The target is a peptidase family M23 protein from Rhodovulum.

Target sequence: MIFRALQALALSLAAPPAAGDILLALPIDCWPGYDCNLAAHVDRDPGPGAADYTCGPLSRDGLVRTEFAAPPGTAILAPAPGSVIATRDGRPDGPNAAPARPGDCGNGVILDHGAGWQTRYCHLAPGSVAVPVGRRVARGTRLGRVGTSGAAARPMLGFELRHRGRAVDPFAPDDPVICDAPRGRTLWQDPPPYPRPGGAF

Starting minibinder sequence: MKINTEEDAEFALLNLRSIARAKFEKEGKENPEISVEKFIEFLEELTAKGELNGFKDSEEFADAFLEFLKR

Backbone model:
Amino acid sequence: MIFRALQALALSLAAPPAAGDILLALPIDCWPGYDCNLAAHVDRDPGPGAADYTCGPLSRDGLVRTEFAAPPGTAILAPAPGSVIATRDGRPDGPNAAPARPGDCGNGVILDHGAGWQTRYCHLAPGSVAVPVGRRVARGTRLGRVGTSGAAARPMLGFELRHRGRAVDPFAPDDPVICDAPRGRTLWQDPPPYPRPGGAF
Amino acid sequence: MKINTEEDAEFALLNLRSIARAKFEKEGKENPEISVEKFIEFLEELTAKGELNGFKDSEEFADAFLEFLKR
């Protein structure tokens, strides 16, 4: 009797409330897999190795960003409504980038989306930050353009999602990652496809 | 512009697709789907002619490719 009631109650709790989740449009004006690529994902391996959300190889130890490799000047877009709470601009691109540390964001923007959600946009081209601190932005508002400022080996957007001060993988926000699950929860409205193995042609 | 590695070729393709999309959108035309196969054919033709690294920038490279597609 008690065990059946607990099982029925557990099934009724299988549909958690959707409130509080951010839903993300693509933060970049390109089509991943065509004129830009997902080059790296958040590191899901808690140890000294690295693994992406598929338990695949597209990450680096300690990476907290999704990296979109894209042509220089590609527009960077707000993926959800929010407020600009920080910007940095004026750091150089290219061989003069001189990153201060591994993972240096370079030029960037930080958005507050409410409910503990925050996004960060790194490696923006010098002079390209398009929004001032205090600006409210709609989904699709241009924030800046792809460059190589900070610690970027090639033109890219470094996209960081945070919730209540913790880095979150927008492709798989839950822990632990379950590699063989038929489906996973995603925060993307229309999730970009996983890149082909080998990365190139 | 230089294409010396597979990574260079990959980035050249991204640039080409981005430039072509921008050009066709500006003219109100349907974007061409630039396949990897056609891009490789173009690179092979350029290599056979010794012209692979003869372009000053990605725009010139894209214009040459779009002419190649018309053939």

All structures here are predicted, and the effect of each swap is inferred from those predictions rather than measured.

## Round 1: A9G

With A9G, the binder is predicted to fall far short of its parent, the starting design. In the parent, A9 on binder helix 1 rests against target F201; with glycine there, the binder cannot be placed reliably on the target. Glycine removes the methyl group and also makes a helix less stable, and either effect could be responsible. A9 stays.

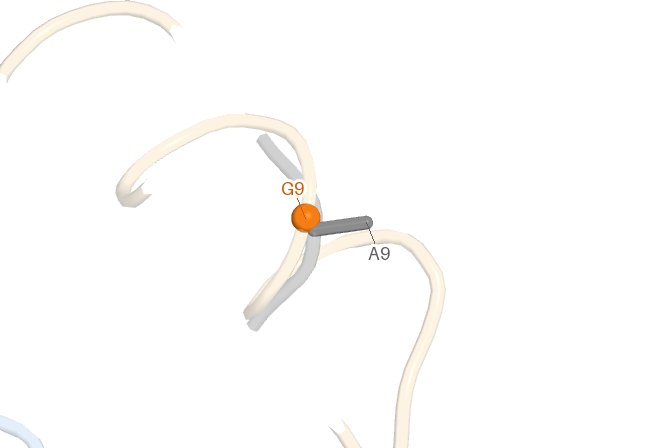
Close-up of A9G with the old binder laid onto the new pose, the old side chain gray and the new orange; target residues, blue in close-ups, are too distant to be drawn here. Only one of the repeated predictions is pictured each time, with dashes for its possible hydrogen bonds; some don't hold up in repeat predictions, and the text doesn't count them.

## Round 2: R17M

After R17M, the binder is expected to hold the target far more loosely than the parent does. R17, on helix 1, hydrogen-bonds to the backbone of target Y34 and lies against target Y34 and D35. The methionine variant has no dependable pose. Methionine offers a long side chain but no charge or hydrogen-bond donor, which suggests that arginine's polar tip matters. R17 stays.

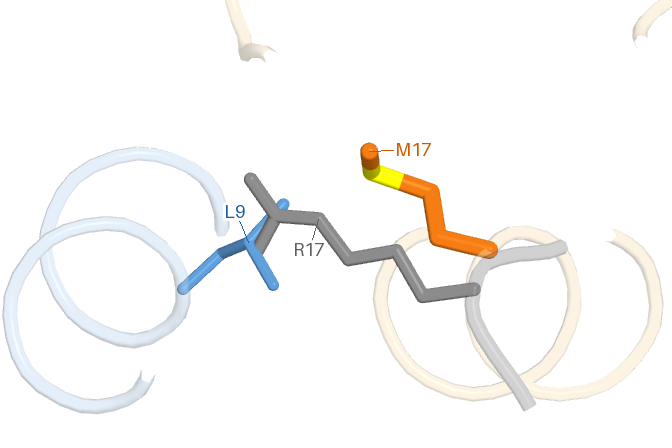
R17M, with the old binder laid onto the new pose and target L9 drawn.

## Round 3: N31P

The N31P variant's predicted binding surpasses the parent's. In the binder's loop, N31 only grazes target W31, whereas P31 sits against both W31 and Y34 of the target. Proline's ring suits aromatic surfaces, and its restricted backbone may also steady the loop.

Elsewhere, the salt bridge to target R154 passes from binder E7 to E10, and binder I34 loses its backbone hydrogen bond to target Y34. The N31P design becomes the parent.

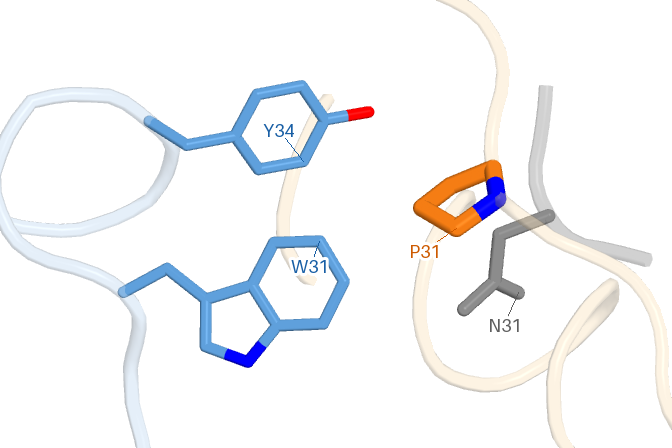
N31P with target W31 and Y34.

## Round 4: E33I

With E33I, the modelled binder underperforms the parent. Binder loop residue E33 has no lasting contact with the target, and isoleucine merely brushes target Y34. Binder I34 regains its backbone hydrogen bond, but P31 comes away from target W31 and Y34, and binder E10 loses its salt bridge to target R154. The cost appears indirect, perhaps from a shift in the loop. E33 stays.

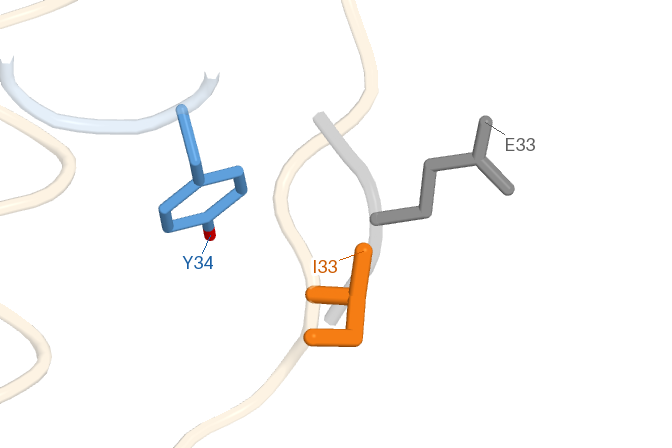
E33I with target Y34.

## Round 5: F11W

After F11W, the binder's computed hold on the target is much looser than the parent's. F11, on helix 1, nestles among target A70, P71, P72 and P155, while the tryptophan variant yields no trustworthy pose. This patch of alanine and prolines suits a phenyl ring and may not accept the larger indole without displacing the helix. F11 stays.

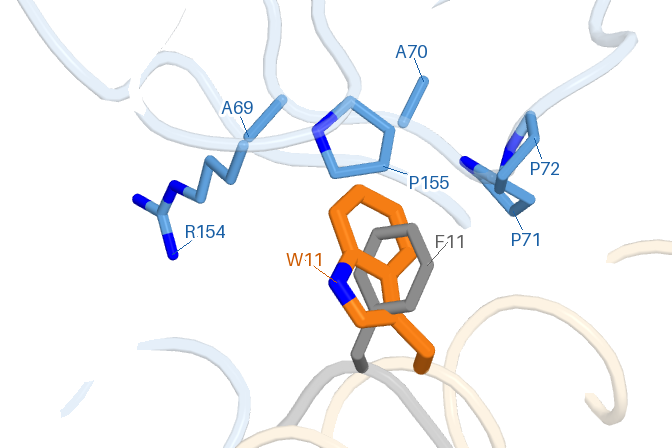
F11W with target A69, A70, P71, P72, R154 and P155.

## Round 6: S18Q

The S18Q variant is predicted to bind better than the parent. On helix 1, the short S18 hardly reaches target D35 and P71. Q18 lies against target D35 and hydrogen-bonds to target T74. Glutamine's extra length probably carries a polar group across a gap that serine cannot span. The swap joins N31P in the new parent.

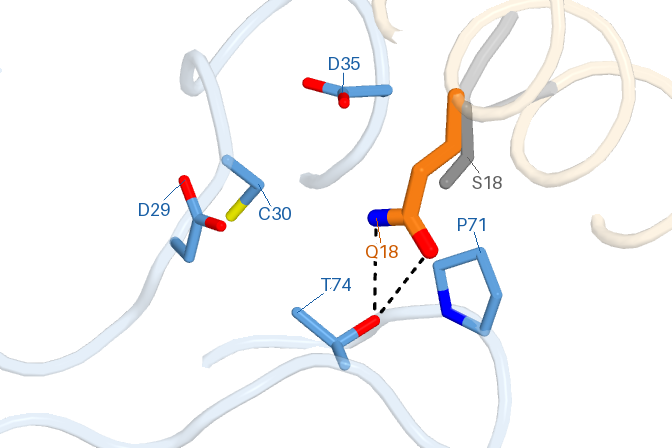
S18Q with target D29, C30, D35, P71 and T74.

## Round 7: E25Y

With E25Y, the binder does far worse than the parent in the prediction. E25, on helix 1, makes only glancing contact with target W31, and the tyrosine variant cannot be positioned with confidence. So slight a contact does not explain so large a loss. E25 stays.

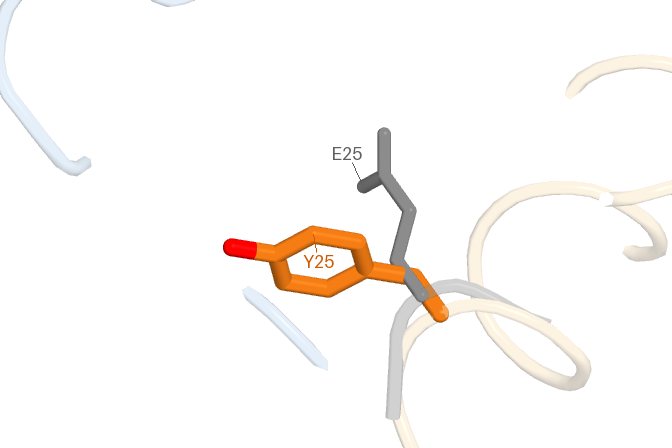
E25Y, with the old binder laid onto the new pose and no target residue near enough to draw.

## Round 8: F11W with Q18 present

After F11W in this newer parent, the binder is again expected to hold on far more loosely. F11 touches target A69, A70, R154 and P155; W11 keeps these and adds target P71 and F201. However, binder E6 leaves target F201, and binder E10 loses its salt bridge to target R154. The larger ring seems to gain its contacts at its neighbours' expense, so touching more of the target need not help. F11 stays.

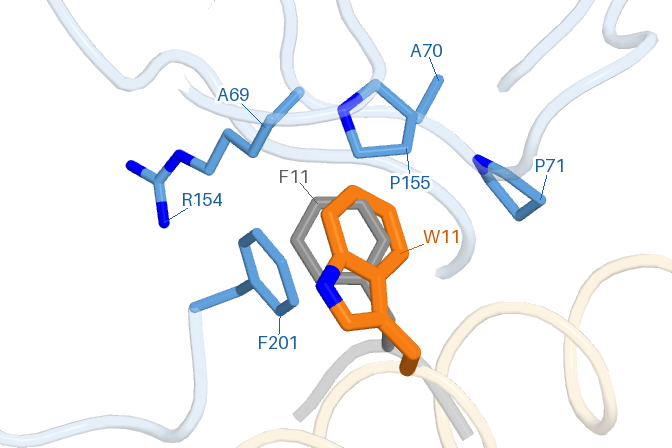
F11W with target A69, A70, P71, R154, P155 and F201.

## Round 9: Q18I

The Q18I variant's modelled binding falls far below the parent's. Binder Q18 contacts target D35 and hydrogen-bonds to target T74, whereas isoleucine leaves the binder's placement uncertain. Its branched, nonpolar side chain cannot form hydrogen bonds and is probably a poor partner for this polar patch. Q18 stays.

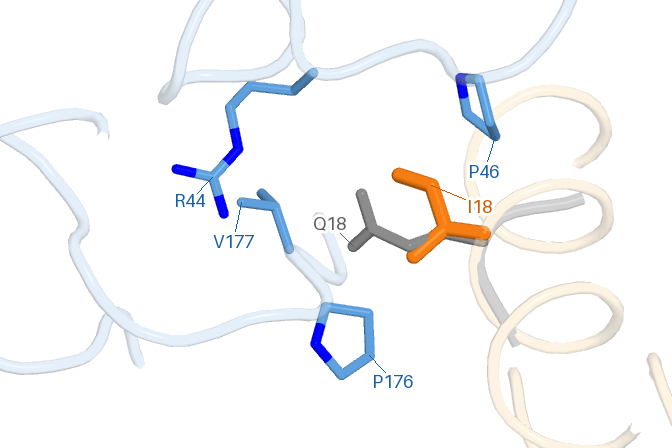
Q18I, with the old binder laid onto the new pose and target R44, P46, P176 and V177 drawn.

## Round 10: A22K

With A22K, the binder is predicted to outperform the parent. A22, on helix 1, has no consistent target contact, but K22 forms a salt bridge with target D29. Binder Q18, a helical turn away, also gains a hydrogen bond to target D35. A long, positive side chain plausibly suits this acidic stretch, which binder R21 already engages. The new parent carries N31P, S18Q and A22K.

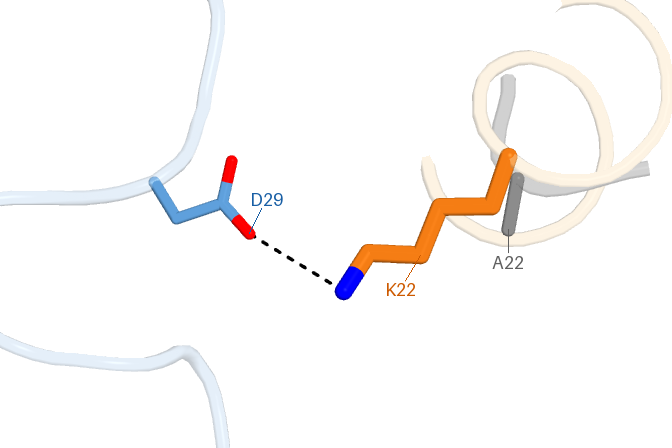
A22K with target D29.

## Round 11: Q18N

After Q18N, the binder's predicted grip is much weaker than the parent's. Asparagine keeps glutamine's packing and hydrogen bond with target D35 but loses the bond to target T74. Binder F11 also loses contact with target A69. Both side chains end in an amide and differ by a single methylene, so reach is the likely issue. Q18 stays.

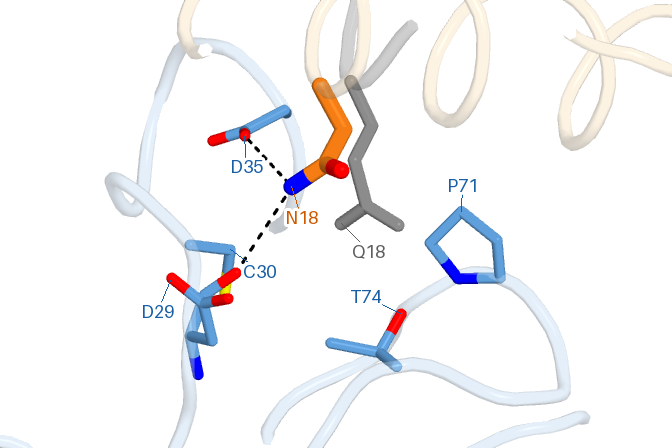
Q18N with target D29, C30, D35, P71 and T74.

## Round 12: E25Y with K22 present

The E25Y variant's computed binding trails that of the current parent. Binder E25 skims target W31, while Y25 finds no steady partner, so placing an aromatic ring near the tryptophan does not produce stacking. Again, the contacts leave the loss largely unexplained. E25 stays.

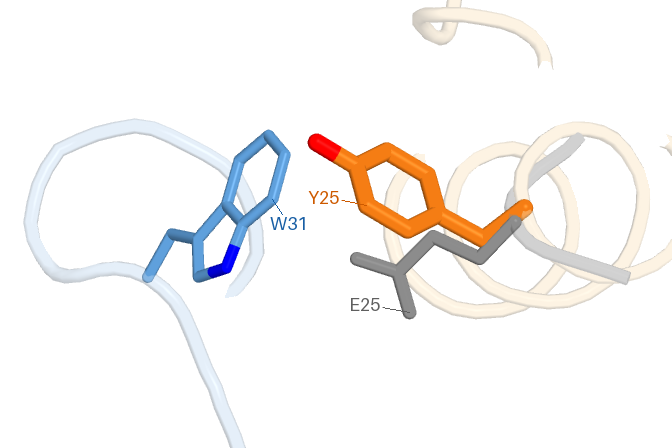
E25Y with target W31.

## Round 13: Q18Y

With Q18Y, the modelled binder underperforms the parent by a wide margin. Tyrosine lies against target D35, P71 and T74 but makes neither of glutamine's hydrogen bonds. Binder I34 recovers its backbone bond to target Y34, yet binder E10 loses its salt bridge to target R154, and binder F11 parts from target A70 and P155. The bulky ring may shift the helix as well as sacrifice polar contacts. Q18 stays.

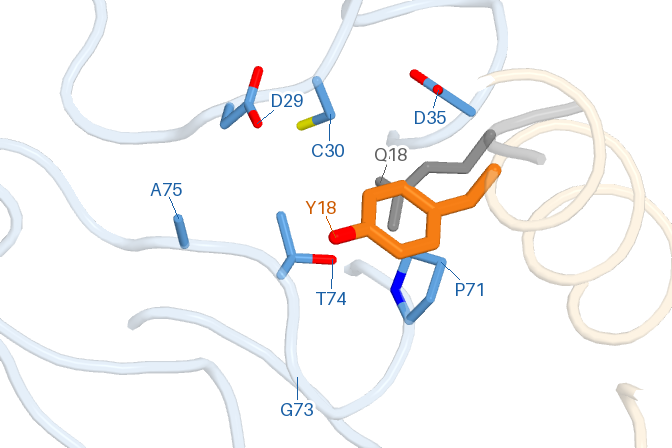
Q18Y with target residues including D35, P71 and T74.

## Round 14: Q18S

After Q18S, a return to the starting residue, the binder is expected to hold on far more loosely than the parent. Serine still touches target D35, but the hydrogen bonds to target D35 and T74 are gone, as is binder F11's contact with target A69. K22 apparently cannot make up for the missing glutamine. Q18 stays.

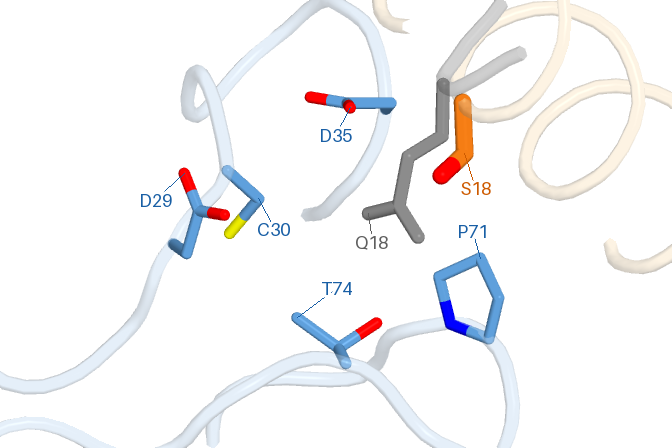
Q18S with target D29, C30, D35, P71 and T74.

## Round 15: R17T

The R17T variant's predicted binding is far poorer than the parent's. Threonine still rests on target Y34 and D35 but lacks arginine's hydrogen bond to the Y34 backbone. Binder R21 gains contact with target Y34, while binder F11 leaves target A69 and A70, and binder K22 loses its salt bridge to target D29. Together with R17M, this suggests that arginine's long reach and polar tip help set the whole helix in place. R17 stays.

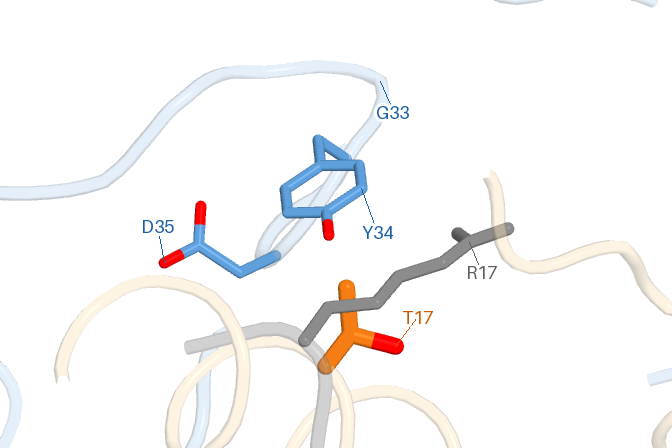
R17T with target G33, Y34 and D35.

## What this target wants

The best design is the one from round 10, carrying S18Q, A22K and N31P, and it is predicted to bind far better than the starting design.

Final sequence: MKINTEEDAEFALLNLRQIARKKFEKEGKEPPEISVEKFIEFLEELTAKGELNGFKDSEEFADAFLEFLKR

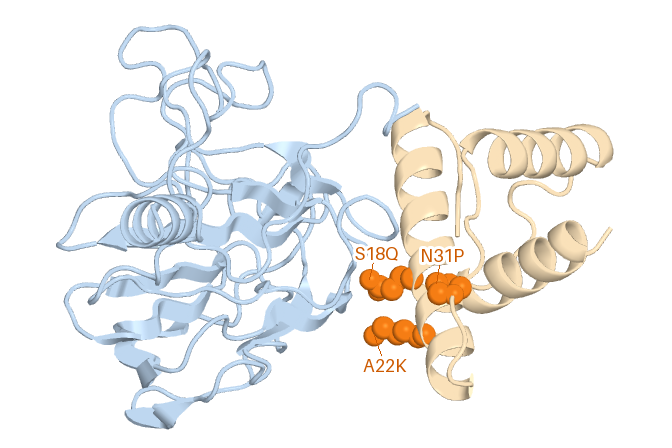
The whole final complex, with the target pale blue, the binder pale orange and the side chains that differ from the start shown as orange spheres.

The predictions favor long polar and positive side chains where binder helix 1 meets the target's acidic loop. Binder R17 bonds to the backbone of target Y34, R21 pairs with target D29 and D35, and K22 adds a salt bridge to D29. At binder position 18, glutamine is preferred to serine, asparagine, isoleucine and tyrosine, and it alone among them hydrogen-bonds to target T74.

The nonpolar contacts appear to depend on fit. Phenylalanine is favored over tryptophan at binder position 11, against target A69, A70, R154 and P155, and proline at binder position 31 suits target W31 and Y34. Binder A9, L13, V36, F39 and I40 gather around target F201, and binder L14 and N15 meet target P71, although of these only A9 is tested. Nearby, binder E10 forms a salt bridge with target R154 that several poorer variants lack.

The predictions argue against glycine at binder position 9, added bulk at 11, and any swap that gives up the hydrogen bonds at 17 or 18. They also favor keeping binder E25 over tyrosine and E33 over isoleucine, even though these glutamates make little or no contact with the target.